Scientist: How does a binder cover exposed aromatic and aliphatic side chains while accommodating the charges around them? That is the problem on DNA polymerase III subunit chi from a Xanthomonadales bacterium.

Target: MTAECQVDFYLLRNAALEVRQFACRLAAMAWERGHRVAMLVESEQAAEELDRLLWDFPPGRFIPHEAGPDGAAAPVWIASAASLKEGDVVINLSPQPVAEPSRFRRLLEIVPQVEAQRRASREKFRYYRDRGFRAEMHEISE

Starting minibinder: NELEEVTELFKMIWRMAVRFAKALKRELADPELDPARRALYERLAEGTAEFRASLAEAYGEFRRRHLGDDEDAELYELLRRL

Backbone model:
Amino acid sequence: MTAECQVDFYLLRNAALEVRQFACRLAAMAWERGHRVAMLVESEQAAEELDRLLWDFPPGRFIPHEAGPDGAAAPVWIASAASLKEGDVVINLSPQPVAEPSRFRRLLEIVPQVEAQRRASREKFRYYRDRGFRAEMHEISE
Amino acid sequence: NELEEVTELFKMIWRMAVRFAKALKRELADPELDPARRALYERLAEGTAEFRASLAEAYGEFRRRHLGDDEDAELYELLRRL
């Protein structure tokens, strides 16, 4: 039996919902329920920005996190594609699909209310489905 | 309140522990680092890694006991399917 990764796309219906803030909410909830979390980013600059955000967001929460190749042991790890390892949950904040999704139990994609990004996300959705992964769409209003 | 006070304490300790680990990594990157210091810093790096893991686990247990205000109940339901 091959391990299956559940892929979930969160479609943000409210223009006030910011992708990185929503990703931090997902990371907090997943970690609080006992899951190891990787947050995949595309660049060192993106990692630095997300690292700063996680110190104060979601408000009133503290999420133990580390960025960089040495951070894999942290409950929430800000990772690059080159350093990404297996785990429980991956939250994809990069423009590319996650390679080898079976390394994770859950793969979370976030789609803002921007048409170009919605089109790119449909390409990602097809990418995962073409490779046999179960992918679902969820609309988020709040 | 107790949740806020404990959370701020853990946040402070975590920030300091990460900064310390990063400082040790910078020192260990020096190929001319004195061998006695290298041995010490490697021990400290291992110790702080174990400490960070224990800290995260302890706060995680504390936080899970205080999951009462579900502002994101819809998202919790979606994540429950793990």

Colleague: Every structure and effect here is a prediction, with no binding measurement behind it. The binder has three helices. The first lies against the target's Trp55, Phe62 and Pro64, the second reaches Trp31 and Glu32, and the third covers Met29.

Scientist: The first round puts valine in place of the binder's Phe10, glutamate in place of Arg15, leucine in place of Tyr59 and glutamate in place of Arg64. What happens?

Colleague: Predicted affinity holds level, so the start remains the running best. Val10 only grazes target Phe62, Leu59 trades that ring for Pro64, and Glu64 loses target Glu32. New contacts from binder Arg63 may compensate.

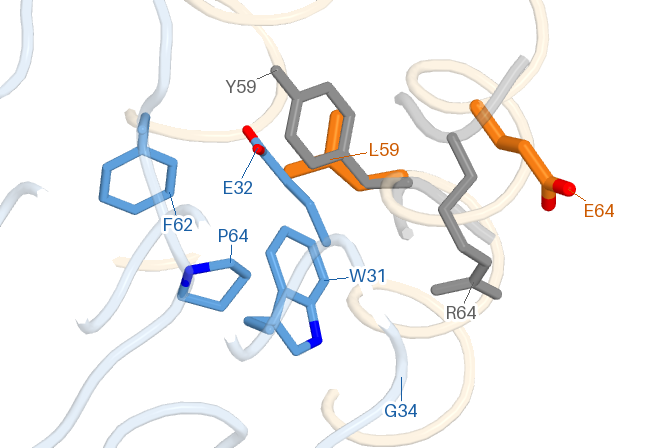
Leucine in place of Tyr59 and glutamate in place of Arg64 near target Trp31, Glu32 and Phe62, with old side chains gray, new ones orange and target residues blue. In every panel, a dashed line is a polar contact in that particular model; the text counts only contacts that most of the models share.

Scientist: And arginine in place of Leu9?

Colleague: Predicted affinity barely moves, and Leu9 stays. Neither side chain settles against the target.

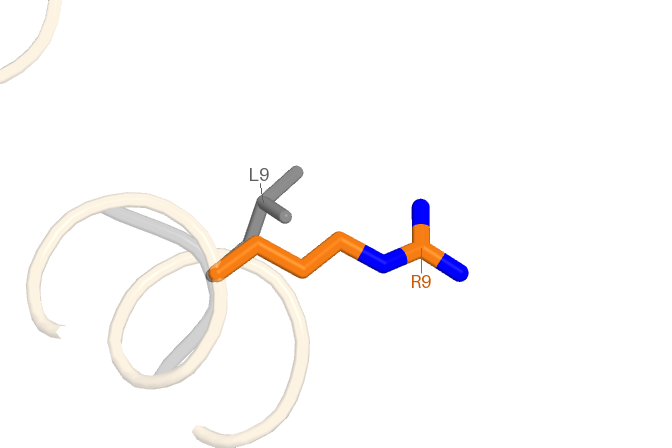
Arginine in place of Leu9, with no target residue nearby.

Scientist: What about asparagine in place of Glu74 and phenylalanine in place of Leu82?

Colleague: The pair leaves predicted affinity unchanged and is dropped. Asn74 merely brushes target Glu142, while Phe82 meets target His35, Val89 and Arg106 just as leucine does.

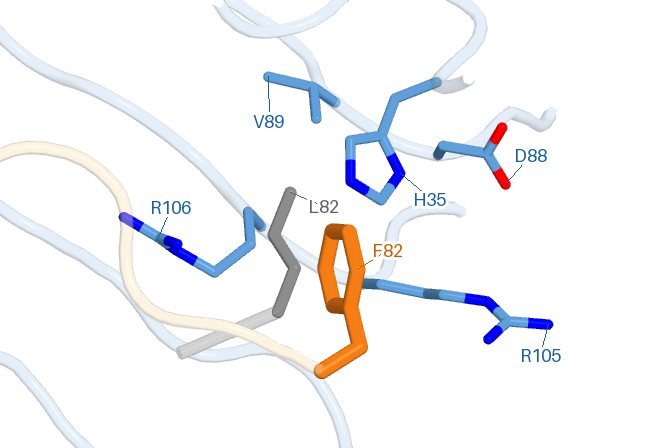
Phenylalanine in place of Leu82, beside target His35, Val89 and Arg106.

Scientist: Leucine in place of Arg63, with tyrosine in place of Leu78?

Colleague: Predicted affinity is similar, so neither is kept. Leu63 gives up a salt bridge to target Glu32, but packs against Trp31 and removes a positive charge near Arg61, perhaps an even trade. Tyr78 keeps target Tyr10 and exchanges His138 for Ile140.

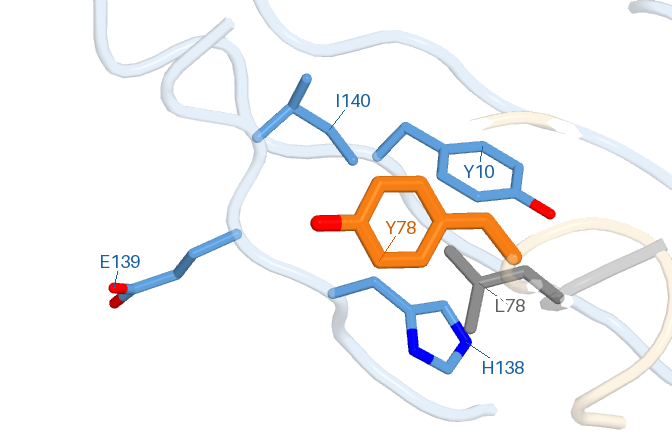
Tyrosine in place of Leu78, near target Tyr10, His138 and Ile140.

Scientist: How do glutamate in place of Arg15 and asparagine in place of Leu67 fare?

Colleague: Predicted affinity falls, and both are discarded. The original residues rest on target Trp55 and Glu32, respectively. The mutant cannot be placed reliably, so its contacts offer no explanation.

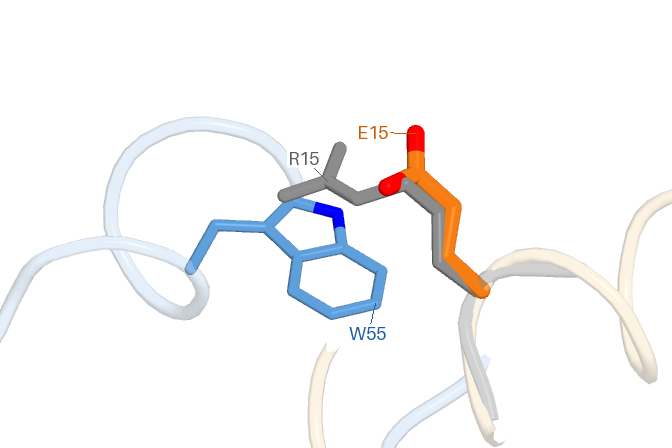
Glutamate in place of Arg15, with target Trp55.

Scientist: And leucine in place of Tyr76?

Colleague: There is no real shift in predicted affinity, so Tyr76 stays. Leucine also covers target Met29 and Arg33, suggesting that this packing needs no ring.

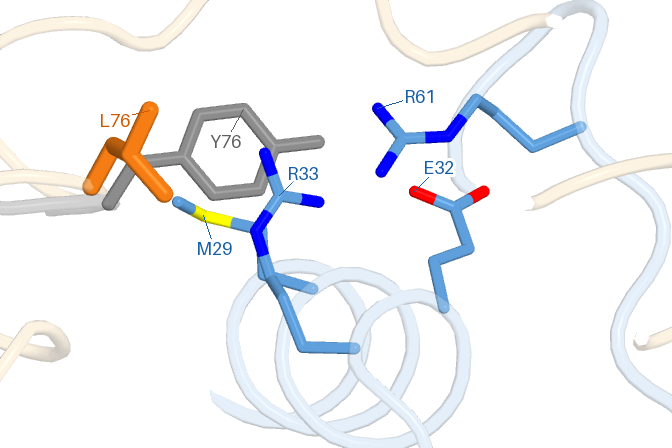
Leucine in place of Tyr76, near target Met29 and Arg33.

Scientist: What comes of methionine in place of Phe10 and phenylalanine in place of Trp14?

Colleague: Predicted affinity rises sharply, making this the running best. Met10 still touches target Phe62. Phe14 retains target Trp55, Phe62 and Pro64, but loses Pro75 and His65, including a hydrogen bond to the latter's backbone. The smaller ring may fit better, though this round cannot separate the mutations.

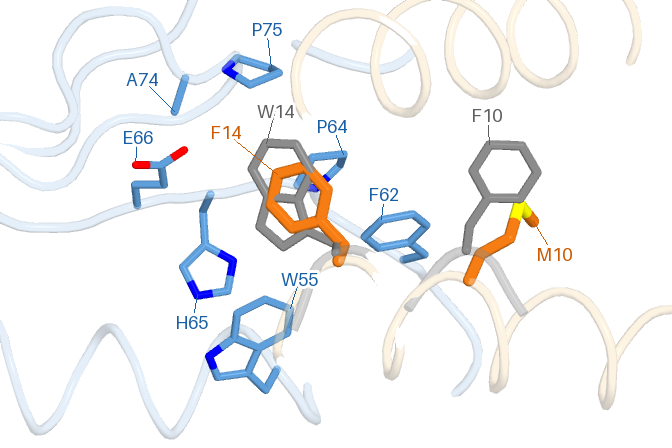
Phenylalanine in place of Trp14 and methionine in place of Phe10, near target Trp55, Phe62 and Pro64.

Scientist: What if phenylalanine returns in place of Met10?

Colleague: Predicted affinity rises, and the reversal is kept. Both residues contact target Phe62, but ring against ring probably packs better. The running best now differs from the start only by Phe14, which isolates that mutation as the source of the gain.

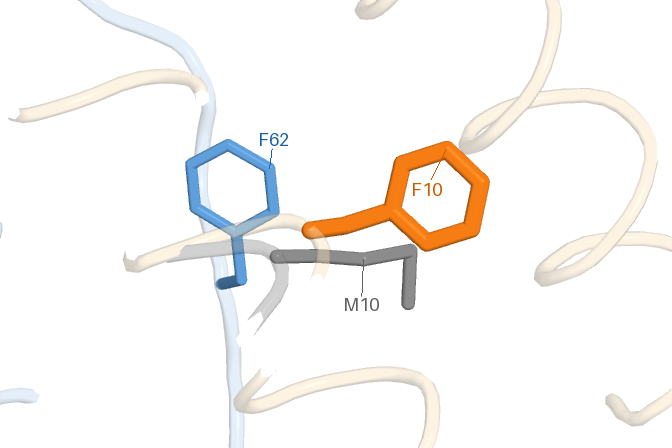
Phenylalanine in place of Met10, beside target Phe62.

Scientist: Methionine in place of Arg15?

Colleague: Here predicted affinity falls, so Arg15 stays. Both lie against target Trp55. A positive charge can attract an aromatic face, which may be what methionine lacks, although glutamate is tolerated here within the first round's combination.

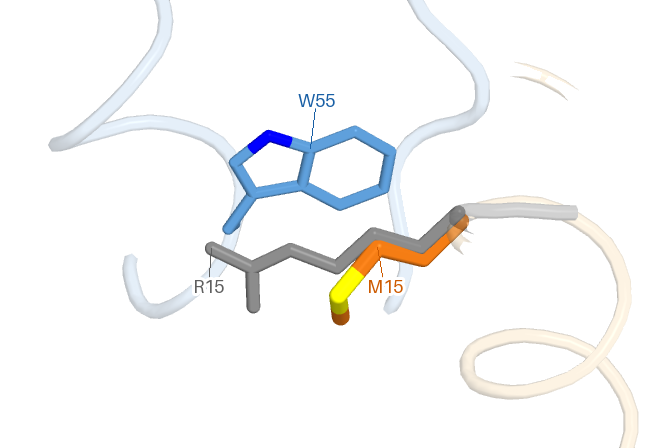
Methionine in place of Arg15, beside target Trp55.

Scientist: How about asparagine in place of both Phe14 and Tyr59, valine in place of Glu71 and phenylalanine in place of Tyr76?

Colleague: Predicted affinity falls steeply, and the set is rejected. No dependable bound arrangement emerges. Removing two rings that cover target Phe62 is a plausible cause, but no single mutation can be blamed.

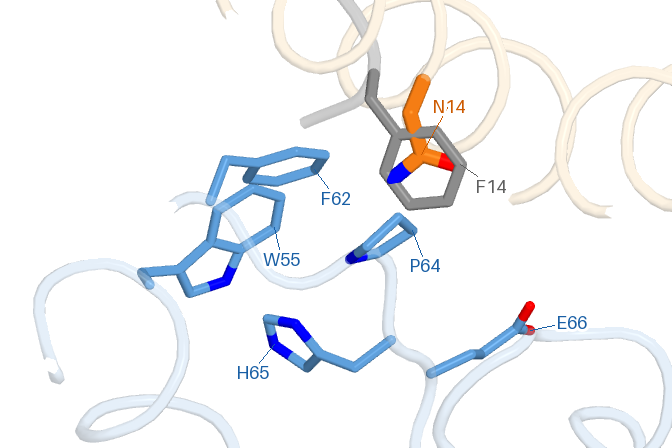
Asparagine in place of Phe14, with target Trp55, Phe62 and Pro64.

Scientist: And tyrosine in place of Phe14, with asparagine in place of Ala17?

Colleague: Predicted affinity stays about even, leaving the running best unchanged. Tyr14 gains a hydrogen bond to target Glu66 but loses Trp55, changes that may cancel. Asn17 makes no lasting contact.

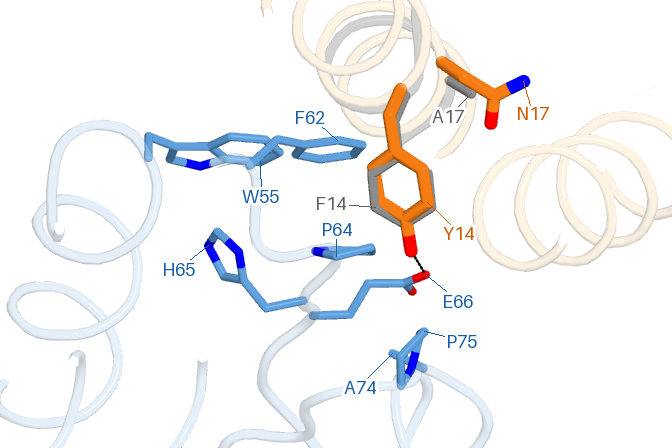
Tyrosine in place of Phe14 and asparagine in place of Ala17, near target Phe62, Pro64 and Glu66.

Scientist: What follows from leucine in place of Arg15, asparagine in place of Leu67, valine in place of Tyr76 and methionine in place of Leu79?

Colleague: A large fall in predicted affinity, so none is retained. Asn67 loses target Glu32, and Val76 loses target Arg33. Met79 adds target Ala30 but drops a backbone hydrogen bond to Arg106, while Leu15 meets target Trp55 without a charge. These losses probably accumulate.

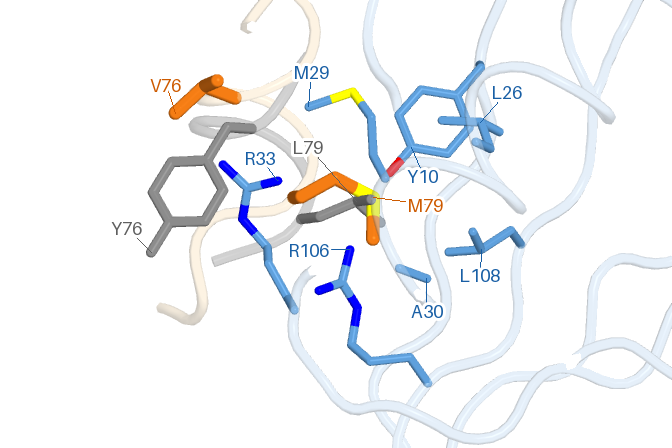
Methionine in place of Leu79 and valine in place of Tyr76, near target Met29, Ala30 and Arg33.

Scientist: Take isoleucine in place of Val18, glutamine in place of Arg63, histidine in place of Tyr76 and asparagine in place of Leu78. What then?

Colleague: Predicted affinity falls, and these are set aside. Ile18 reaches target Trp55, but binder Phe14 loses it. Gln63 forfeits the salt bridge to target Glu32, His76 hydrogen-bonds to target Arg33 but leaves Met29, and Asn78 releases target Tyr10 and His138. Reduced hydrophobic cover may contribute.

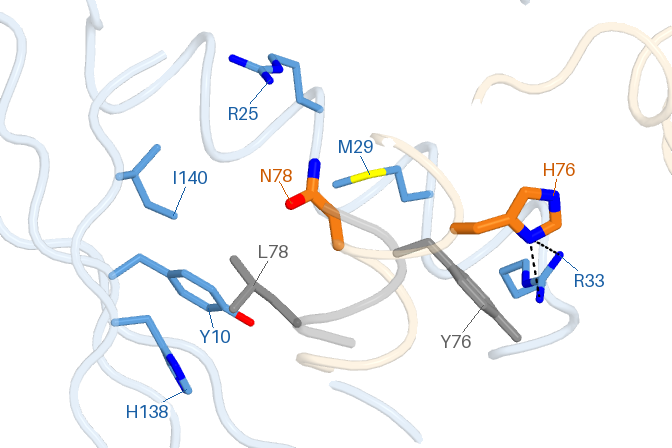
Asparagine in place of Leu78 and histidine in place of Tyr76, near target Tyr10, Met29, Arg33 and His138.

Scientist: What about tyrosine in place of Phe14, arginine in place of Lys25, alanine in place of Gly60 and valine in place of Leu79?

Colleague: Predicted affinity rises, and all four enter the running best. Tyr14 keeps target Trp55, Phe62 and Pro64. Binder Arg25 shifts the salt bridge from target Asp70 to Glu66 and hydrogen-bonds to Asp70's backbone, while binder Lys22 gains target Glu66 and Ala67. Ala60 only skims target Trp31, and Val79 keeps target Met29 without the backbone bond to Arg106. The new polar network may explain the gain, but no mutation is isolated.

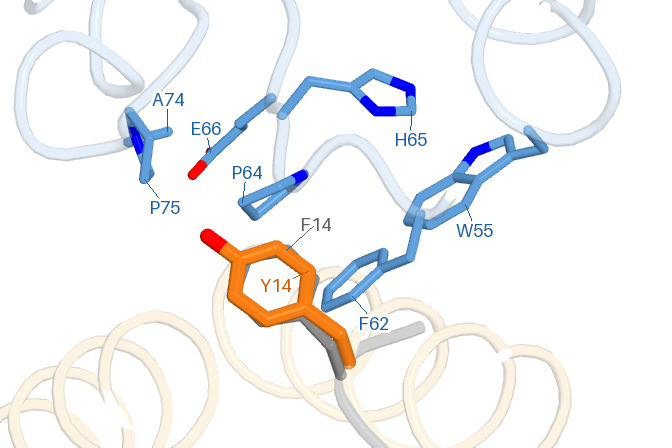
Tyrosine in place of Phe14, near target Trp55, Phe62 and Pro64.

Scientist: Leucine in place of Glu4?

Colleague: That leaves predicted affinity much the same, and Glu4 stays. Glutamate has no stable partner and leucine scarcely reaches target Gly60, so the position looks peripheral.

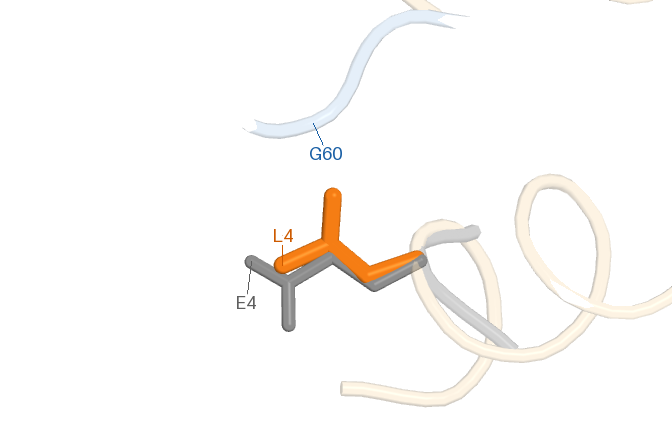
Leucine in place of Glu4, near target Gly60.

Scientist: And histidine in place of Tyr14?

Colleague: Predicted affinity falls a long way, so Tyr14 remains. Histidine touches the same three target residues and even adds a hydrogen bond to the backbone of target His65, so the contacts alone do not explain it. Its smaller, more polar ring may suit this hydrophobic patch poorly.

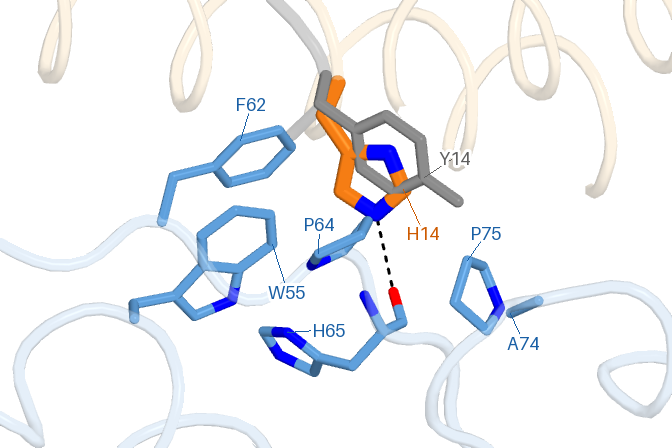
Histidine in place of Tyr14, near target Trp55, Phe62, Pro64 and His65.

Scientist: Which design is best overall?

Colleague: The one carrying Tyr14, Arg25, Ala60 and Val79. Its predicted affinity is far above the start's, and its interface is modelled with confidence.

Its sequence: NELEEVTELFKMIYRMAVRFAKALRRELADPELDPARRALYERLAEGTAEFRASLAEAYAEFRRRHLGDDEDAELYELVRRL

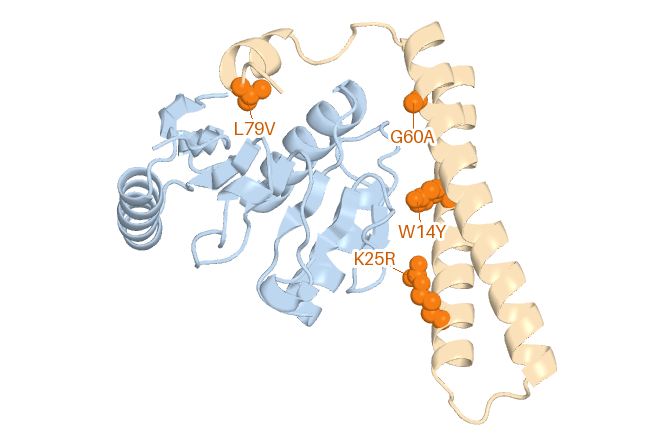
The final complex, with the target pale blue, the binder pale orange and side chains that differ from the start as orange spheres.

Scientist: So what does this target want from a binder?

Colleague: The predictions favor phenylalanine or tyrosine at binder position 14, against target Trp55, Phe62 and Pro64. Tryptophan and histidine do much worse there despite hydrogen-bonding to the target's backbone. Nearby, binder Phe10 and Arg15 are each preferred to methionine.

More tentatively, because the evidence comes from combined mutations, they favor binder Arg25 facing target Glu66 and Asp70, and hydrophobic side chains at binder positions 76, 78 and 79, around target Met29 and Ile140. They discourage swapping such packing residues for small polar ones, and show no benefit from the mutations at outlying binder positions 4 and 9.